Client: The target is a Crp/Fnr family transcriptional regulator from Salinicoccus.

Target sequence: MFVEYLSSMKVFEALNKEEISAIAEIAYHKNIEKDTHLFHMGEGMTNVYFVVKGNMKIYLIDEEDREQIINFLAKNEMFPHHAILRSDPYLANALSTENSEVVFIDKGTLKV

Starting minibinder: SNHYNIFELVYLRFDRNLKRAYKILEEVLKEKGVTDPKLIKKIEDRVYTVQTYTDRPLTLKDVEKVVEELI

Backbone model:
Amino acid sequence: MFVEYLSSMKVFEALNKEEISAIAEIAYHKNIEKDTHLFHMGEGMTNVYFVVKGNMKIYLIDEEDREQIINFLAKNEMFPHHAILRSDPYLANALSTENSEVVFIDKGTLKV
Amino acid sequence: SNHYNIFELVYLRFDRNLKRAYKILEEVLKEKGVTDPKLIKKIEDRVYTVQTYTDRPLTLKDVEKVVEELI
């Protein structure tokens, strides 16, 4: 799998090769065309994502129906950060702003 | 579980960053004279949302932006 890519990520900088390999065994890849939603606010949060390439707009629609941009995520960024120990839904929408590639891990396989 | 300890560390980092962000928020709200408990809760929830989708600690500018959008 893509052990070398995972080992280059700042979030994993403290891990040894065996730990990185274990993560690589449960990680998945997905190509995402420009202007495609990865998930929507309110959906059950099943995955943690890492941007390999491209760009993700994170946004929500407020109570007055206005779009509020939370962030733009690019190469080597992980999201959402609360996912590991929480059962919240996704708190924002994620939309690709260009052809993108992500790695993701099913939350259910992250036993804490 | 040894293979999954990294995600506990990710959560602990998130928690630390969130506490820092709330400390910054407390100062910003004081400076702007925001005292309405319902508005404060709304701003706190938005700071939480912003931090969970930001792969770094929030800065003063990040927190100020949230406050300005909601007041």
């Amino acid at each position: 799998m893509f052990v070398e890519y995972l080992s280059s990520m700042k979030v994993f900088e403290a891990l040894n090769k065996e730990e990185i390999s274990a993560i690589a065994e449960i990680a998945y890849h997905k190509n995402i065309e420009k202007d495609t939603h990865l998930f929507h606010m309110g959906e059950g949060m099943t995955n943690v994502y890492f941007v390999v390439k491209g760009n993700m707009k994170i946004y929500l629609i407020d109570e007055e129906d206005r779009e509020q941009i939370i962030n733009f995520l690019a190469k080597n960024e992980m999201f959402p950060h609360h996912a590991i120990l929480r059962s919240d839904p996704y708190l924002a929408n994620a939309l690709s702003t260009e052809n993108s590639e992500v790695v993701f891990i099913d939350k259910g396989t992250l036993k804490v | 579980s040894n293979h999954y300890n990294i995600f506990e560390l990710v959560y602990l980092r998130f928690d630390r960053n969130l506490k820092r962000a709330y400390k910054i928020l407390e100062e910003v709200l004081k400076e702007k004279g925001v005292t309405d408990p319902k508005l404060i809760k709304k701003i706190e929830d938005r700071v939480y949302t912003v931090q969970t989708y930001t792969d770094r600690p929030l800065t003063l500018k990040d927190v100020e932006k949230v406050v300005e959008e909601l007041i």

Consultant: The structures and outcomes here are computed rather than measured, so real binding may differ.

Client: The first mutant has two binder swaps, F7W and T49Y. In helix 1, F7 sits against target F12, F50, M78, I84, I105 and L110; in helix 2, T49 touches target L91. Is predicted binding tighter, looser or the same?

Consultant: Looser, so the starting design remains the incumbent, the best so far. W7 gains target V48 but loses F12, F50 and M78, while Y49 adds target L60. Binder T52 loses two hydrogen bonds. Extra bulk at either position may disturb the fit.

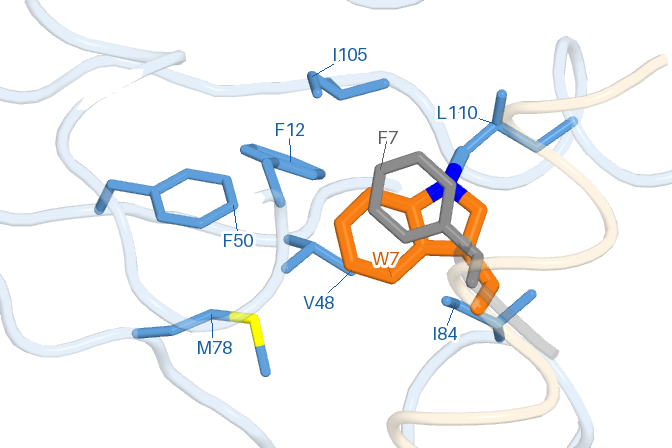
F7W, with the old side chain gray, the new one orange and target residues, including F12, M78 and I84, blue. In every panel, a dashed line is a polar contact in that particular model; the text follows the consensus of the predictions, so the two can differ.

Client: F14, in helix 1, touches target H81 and H82; Y48, in helix 2, touches target H82 and L91. Would ordering F14I with Y48R be expected to give me a better binder?

Consultant: No, a worse one. I14 keeps both histidines, while R48 trades the tyrosine's contacts for a salt bridge to target D88. That may be a poor exchange, though neither swap is isolated.

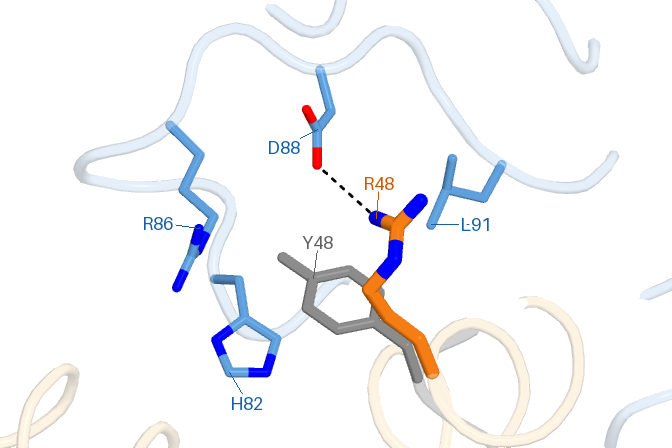
Y48R with target H82, R86, D88 and L91.

Client: E69, in helix 3, only grazes target Q68. Which way does predicted affinity move with E69L?

Consultant: Nowhere; it stays about level. Leucine rests against target Q68, but this contact appears to add little.

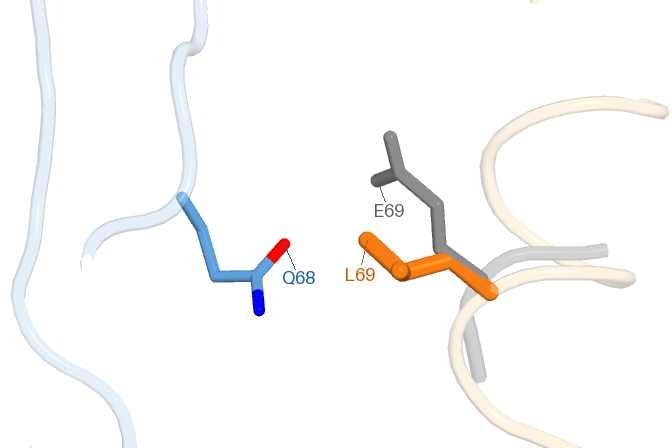
E69L with target Q68.

Client: Y11, in helix 1, lies against target L85 and R86. Does Y11H improve modelled binding?

Consultant: No, it's roughly neutral. H11 keeps only target L85, and binder T52 loses three hydrogen bonds. The contacts don't explain why this costs so little.

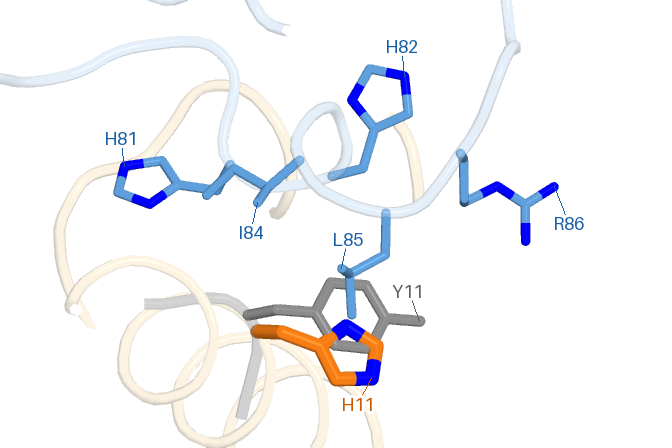
Y11H with target I84, L85 and R86.

Client: R46, in helix 2, leans on target L60. What's the predicted verdict on R46E: tighter, looser or the same?

Consultant: Looser. Glutamate hardly reaches target L60. It is shorter, and its negative charge may also be unwelcome near the target's acidic D62 and E63.

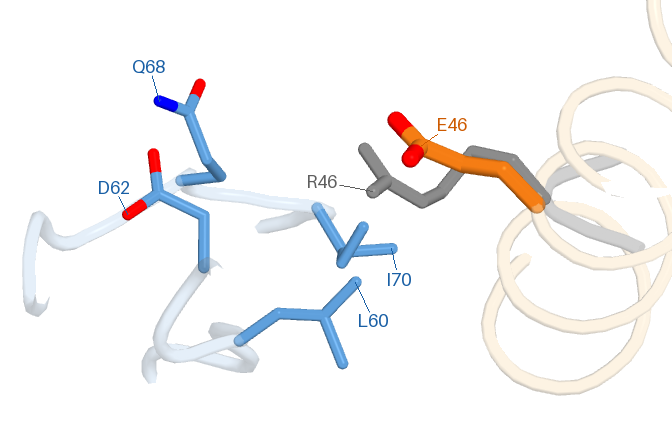
R46E with target L60, D62, Q68 and I70.

Client: D55, in the loop after helix 2, touches target E77 and hydrogen-bonds to target H81 and the M78 backbone. Should I expect a better binder if I order D55F?

Consultant: No, a worse one is predicted. F55 only rests on target H81. Its ring cannot replace the carboxylate's hydrogen bonds, which likely accounts for the drop.

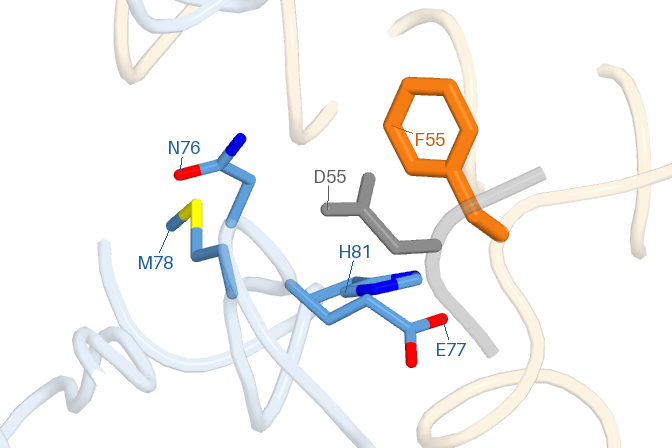
D55F with target E77, M78 and H81.

Client: Back to R46 and its contact with target L60: where does R46Y take the computed affinity?

Consultant: Downward. Tyrosine keeps target L60 and adds Q68, so lost packing isn't the explanation. Arginine's charge or flexibility may be what matters.

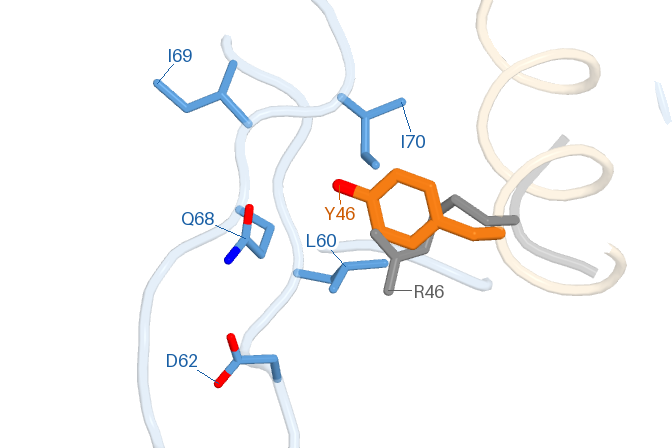
R46Y with target L60, D62 and Q68.

Client: Does R46M with Y48Q improve predicted binding? R46 meets target L60, and Y48 covers target H82 and L91.

Consultant: No, it makes it worse. M46 holds target L60, but Q48 leaves both partners and merely brushes target D88. Binder T52 also loses hydrogen bonds. The missing charge, the missing ring or both could be responsible.

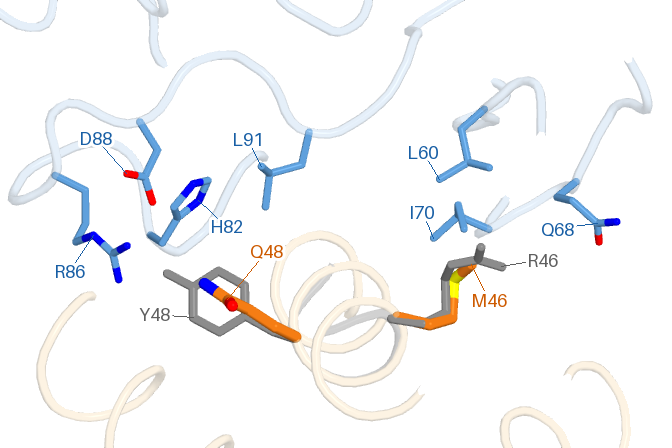
R46M and Y48Q with target L60, H82, D88 and L91.

Client: T52, late in helix 2, hydrogen-bonds to the backbone of target H81 and H82 and to the H82 ring. Is T52S modelled as tighter, looser or the same?

Consultant: Tighter, and this mutant becomes the incumbent. Serine keeps all those bonds. Binder V10 gains target I84 and binder Y53 gains target H82, though binder F7 loses target F12 and M78. Dropping a methyl while keeping the hydroxyl may ease the fit against this target loop.

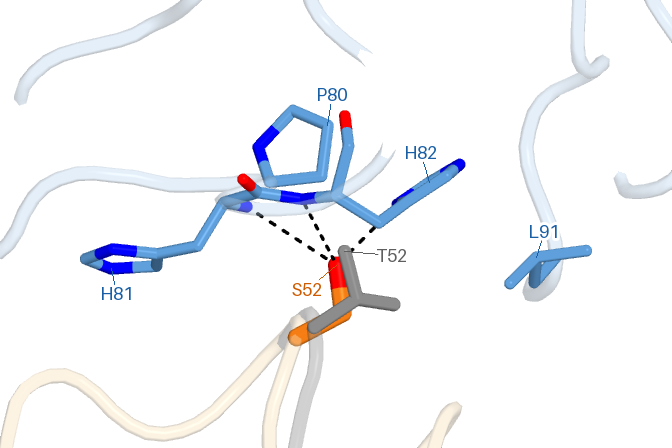
T52S with target P80, H81, H82 and L91.

Client: F7 now touches target I84, I105, K107 and L110. Would ordering F7Y get me a better predicted binder?

Consultant: No, an equivalent one, so F7 stays. Tyrosine hydrogen-bonds to the target's K107 backbone and reaches K111 but leaves I105. The gains and losses may cancel.

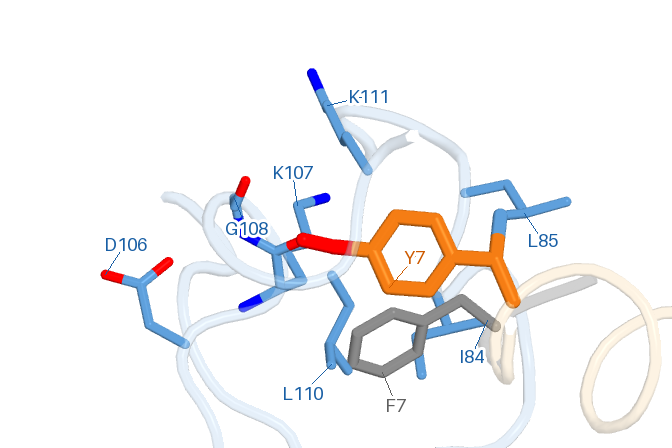
F7Y with target I84, K107, L110 and K111.

Client: V50, in helix 2, contacts target I70. Which direction does modelled affinity take with V50Y?

Consultant: It stays put. Tyrosine also contacts just target I70, so the larger ring seems to find nothing more to grip.

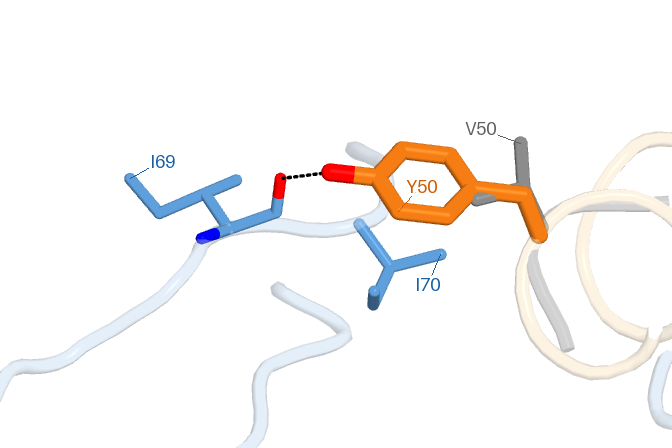
V50Y with target I69 and I70.

Client: S52 hydrogen-bonds to target H81 and H82, and D55 to target M78 and H81. Does S52H with D55P improve computed binding?

Consultant: No, it makes it far worse. H52 keeps its main-chain bond and one to the target H82 ring, but loses the hydroxyl's bonds to the target backbone. P55 makes only glancing contacts. Disrupting two polar anchors together probably explains the large drop, though their shares can't be separated.

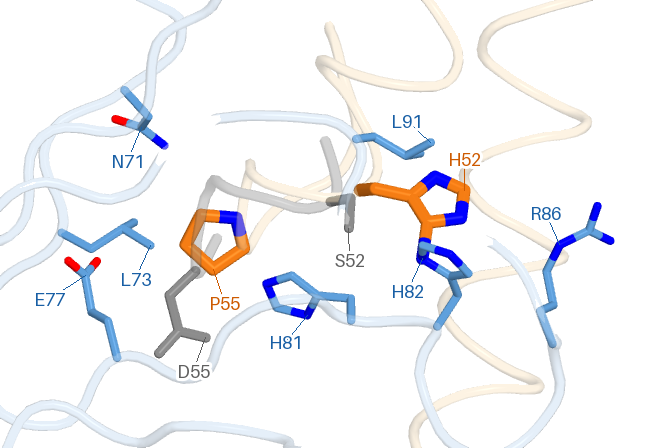
S52H and D55P with target N71, E77, H81 and H82.

Client: V10, in helix 1, nestles against target V11, M78 and I84. What's the verdict on V10I?

Consultant: Tighter in the prediction, so it joins T52S in the incumbent. Isoleucine keeps target V11 and M78 and exchanges I84 for V48 and H81. One more carbon plausibly fills this largely hydrophobic patch better.

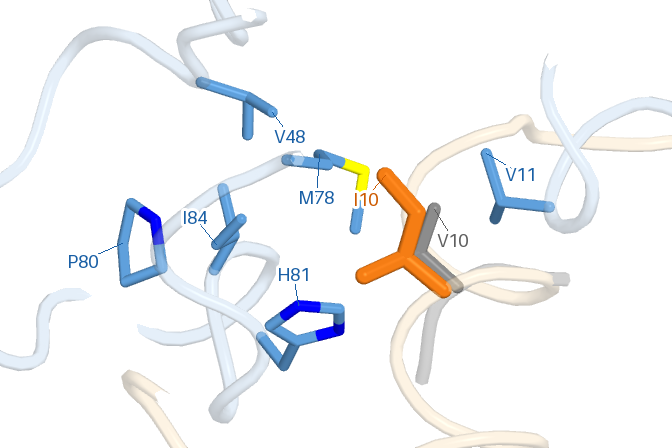
V10I with target V11, V48, M78 and H81.

Client: I6, in helix 1, currently touches target F12, I23 and L110, while Y48 still meets target H82 and L91. Would ordering I6V with Y48L give me a better binder?

Consultant: No, the prediction is a worse one. V6 touches target F12 and L15, and L48 retains only target L91. Both side chains shrink, and either could leave the interface less well filled.

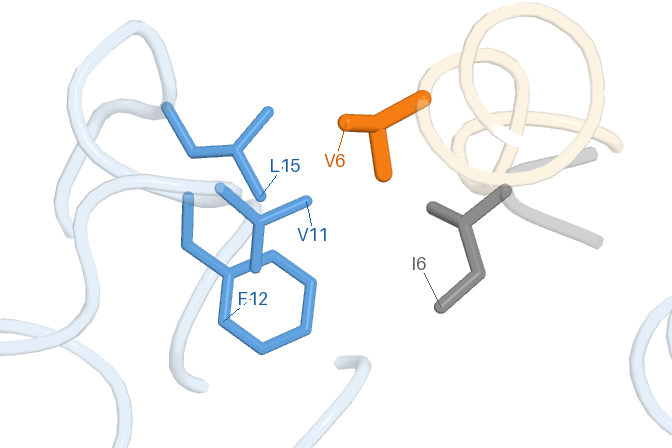
I6V, with the old binder laid onto the new pose, beside target V11, F12 and L15.

Client: Y53 ends helix 2 among target F39, I58, F79, P80, H82, L91 and A92, and hydrogen-bonds to the L91 backbone. Which way does Y53F move predicted affinity?

Consultant: Essentially nowhere. Phenylalanine loses target H82 and L91, including that bond, but keeps the other neighbours and a main-chain bond to target N71. The ring seems to matter more than the hydroxyl.

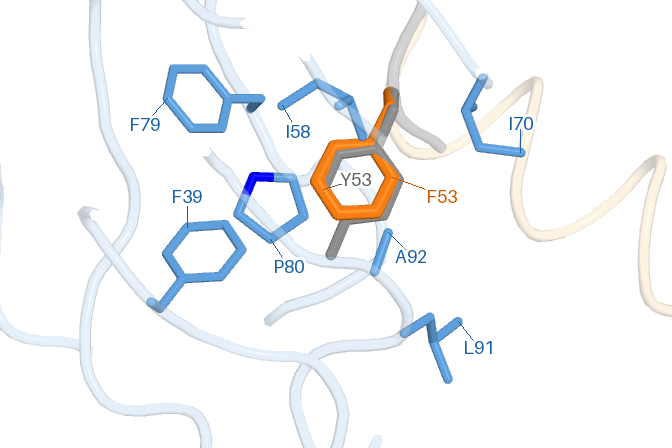
Y53F with target F39, I58, F79 and L91.

Client: F7's neighbours now include target V48, I84, I105 and L110, and K42, in helix 2, forms a salt bridge with target E63. Does F7L with K42P improve modelled binding?

Consultant: No, it's about neutral, and neither swap is kept. L7 touches target I84, K107 and L110; P42 has no lasting contact. Leucine may be hydrophobic enough and the bridge dispensable, though the pairing could hide opposing effects.

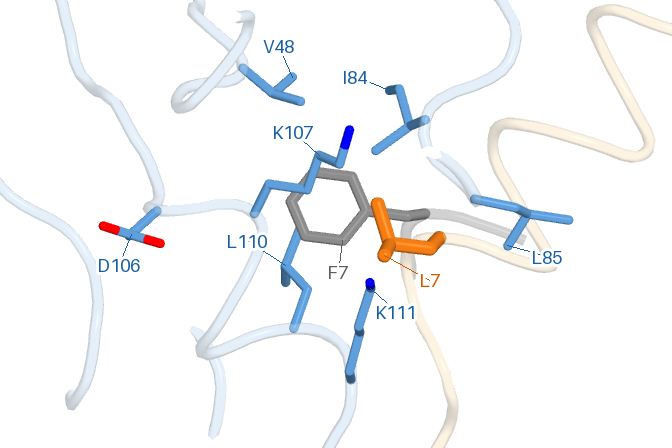
F7L with target I84, K107 and L110.

Client: N2, early in helix 1, skims target E19 and V112; I10 contacts target V11, V48, M78 and H81. Is N2D with I10T predicted tighter, looser or the same?

Consultant: Looser. D2 has no stable partner, and T10 keeps only target M78. A smaller, polar residue in that hydrophobic patch is the likelier cause, but N2D may contribute.

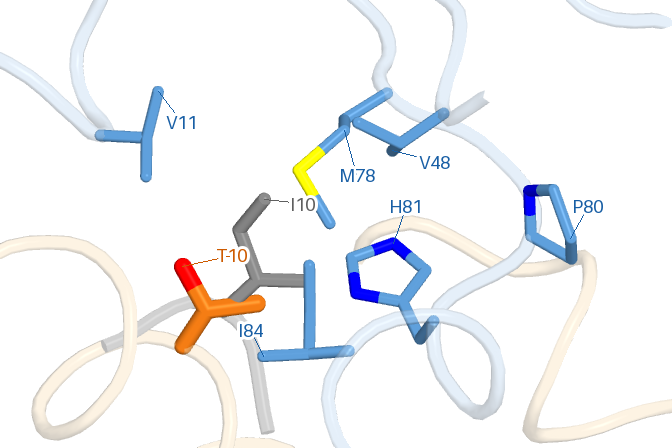
I10T with target V11, V48, M78 and H81.

Client: In helix 1, H3 scarcely reaches target V112, and Y11 now just grazes target H81. Would ordering H3L with Y11D give me a better binder than I have?

Consultant: Yes, a better one is predicted, and both swaps enter the incumbent. L3 settles against target A22, I23 and I26. D11 touches target A83 and I84 and hydrogen-bonds to the backbone of I84 and L85. Leucine suits a nonpolar helix face, and aspartate suits backbone NH groups; either or both may bring the gain.

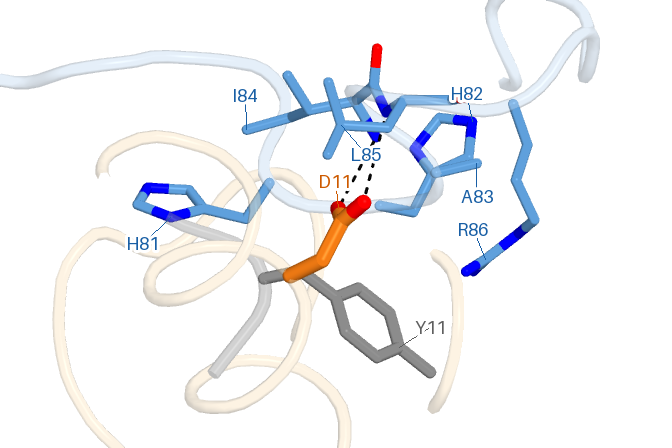
Y11D with target A83, I84 and L85.

Client: With R46 on target L60 and Y48 on target H82 and L91, where does expected affinity go with R46Q plus Y48H?

Consultant: Downward. Both replacements keep those partners, but binder S52 loses its side-chain bonds to the target backbone, and binder T54 its bond to target N71. The swaps may shift how helix 2 sits, and the lost charge could also count.

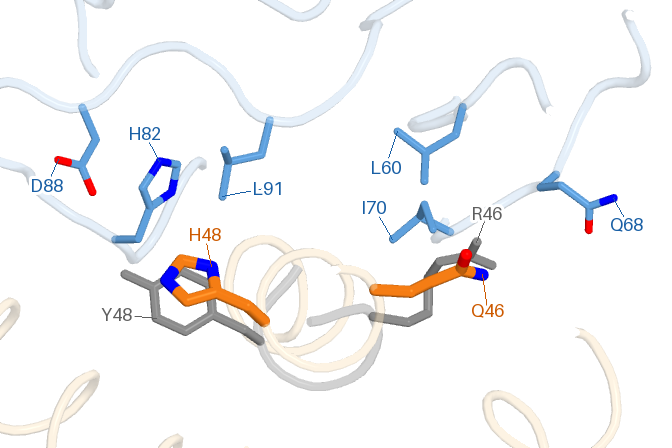
R46Q and Y48H with target L60, Q68, H82 and L91.

Client: Which design comes out best overall?

Consultant: The incumbent with H3L, V10I, Y11D and T52S. It is predicted to bind far better than the start, with a confidently modelled interface.

Final sequence: SNLYNIFELIDLRFDRNLKRAYKILEEVLKEKGVTDPKLIKKIEDRVYTVQSYTDRPLTLKDVEKVVEELI

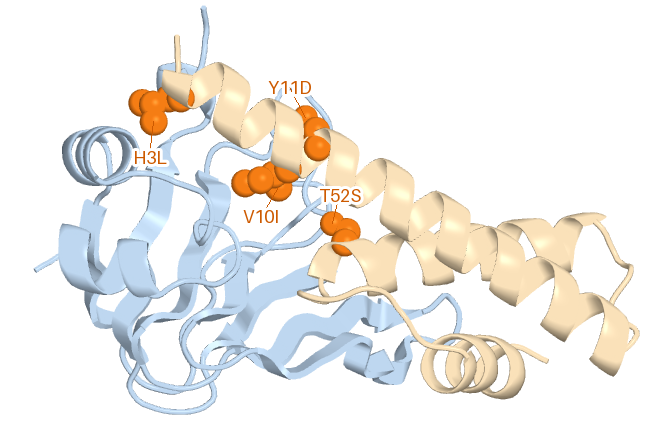
The whole final complex, with the target pale blue, the binder pale orange and side chains that differ from the start as orange spheres.

Client: What does this target want from a binder?

Consultant: The predictions favor a hydrophobic face on helix 1: L3 and I6 against the target helix around I23, F7 near target I84 and L110, and isoleucine over valine at 10, by target M78. Position 7 appears to tolerate tyrosine or leucine. On helix 2, they favor arginine at 46, an aromatic ring at 53 and probably tyrosine at 48, although that is only ever replaced alongside another swap.

They also favor short polar side chains that bond to the target backbone: S52 at target H81 and H82, D55 at target M78, and D11 at target I84 and L85. The benefit of D11 can't be separated from that of L3.

They argue against glutamate or tyrosine at binder position 46 and against giving up the polar anchors at 52 and 55. Paired swaps also cast doubt on tryptophan at 7 and threonine at 10. Extra bulk at 50 or a hydrophobic residue at 69 brings no predicted gain.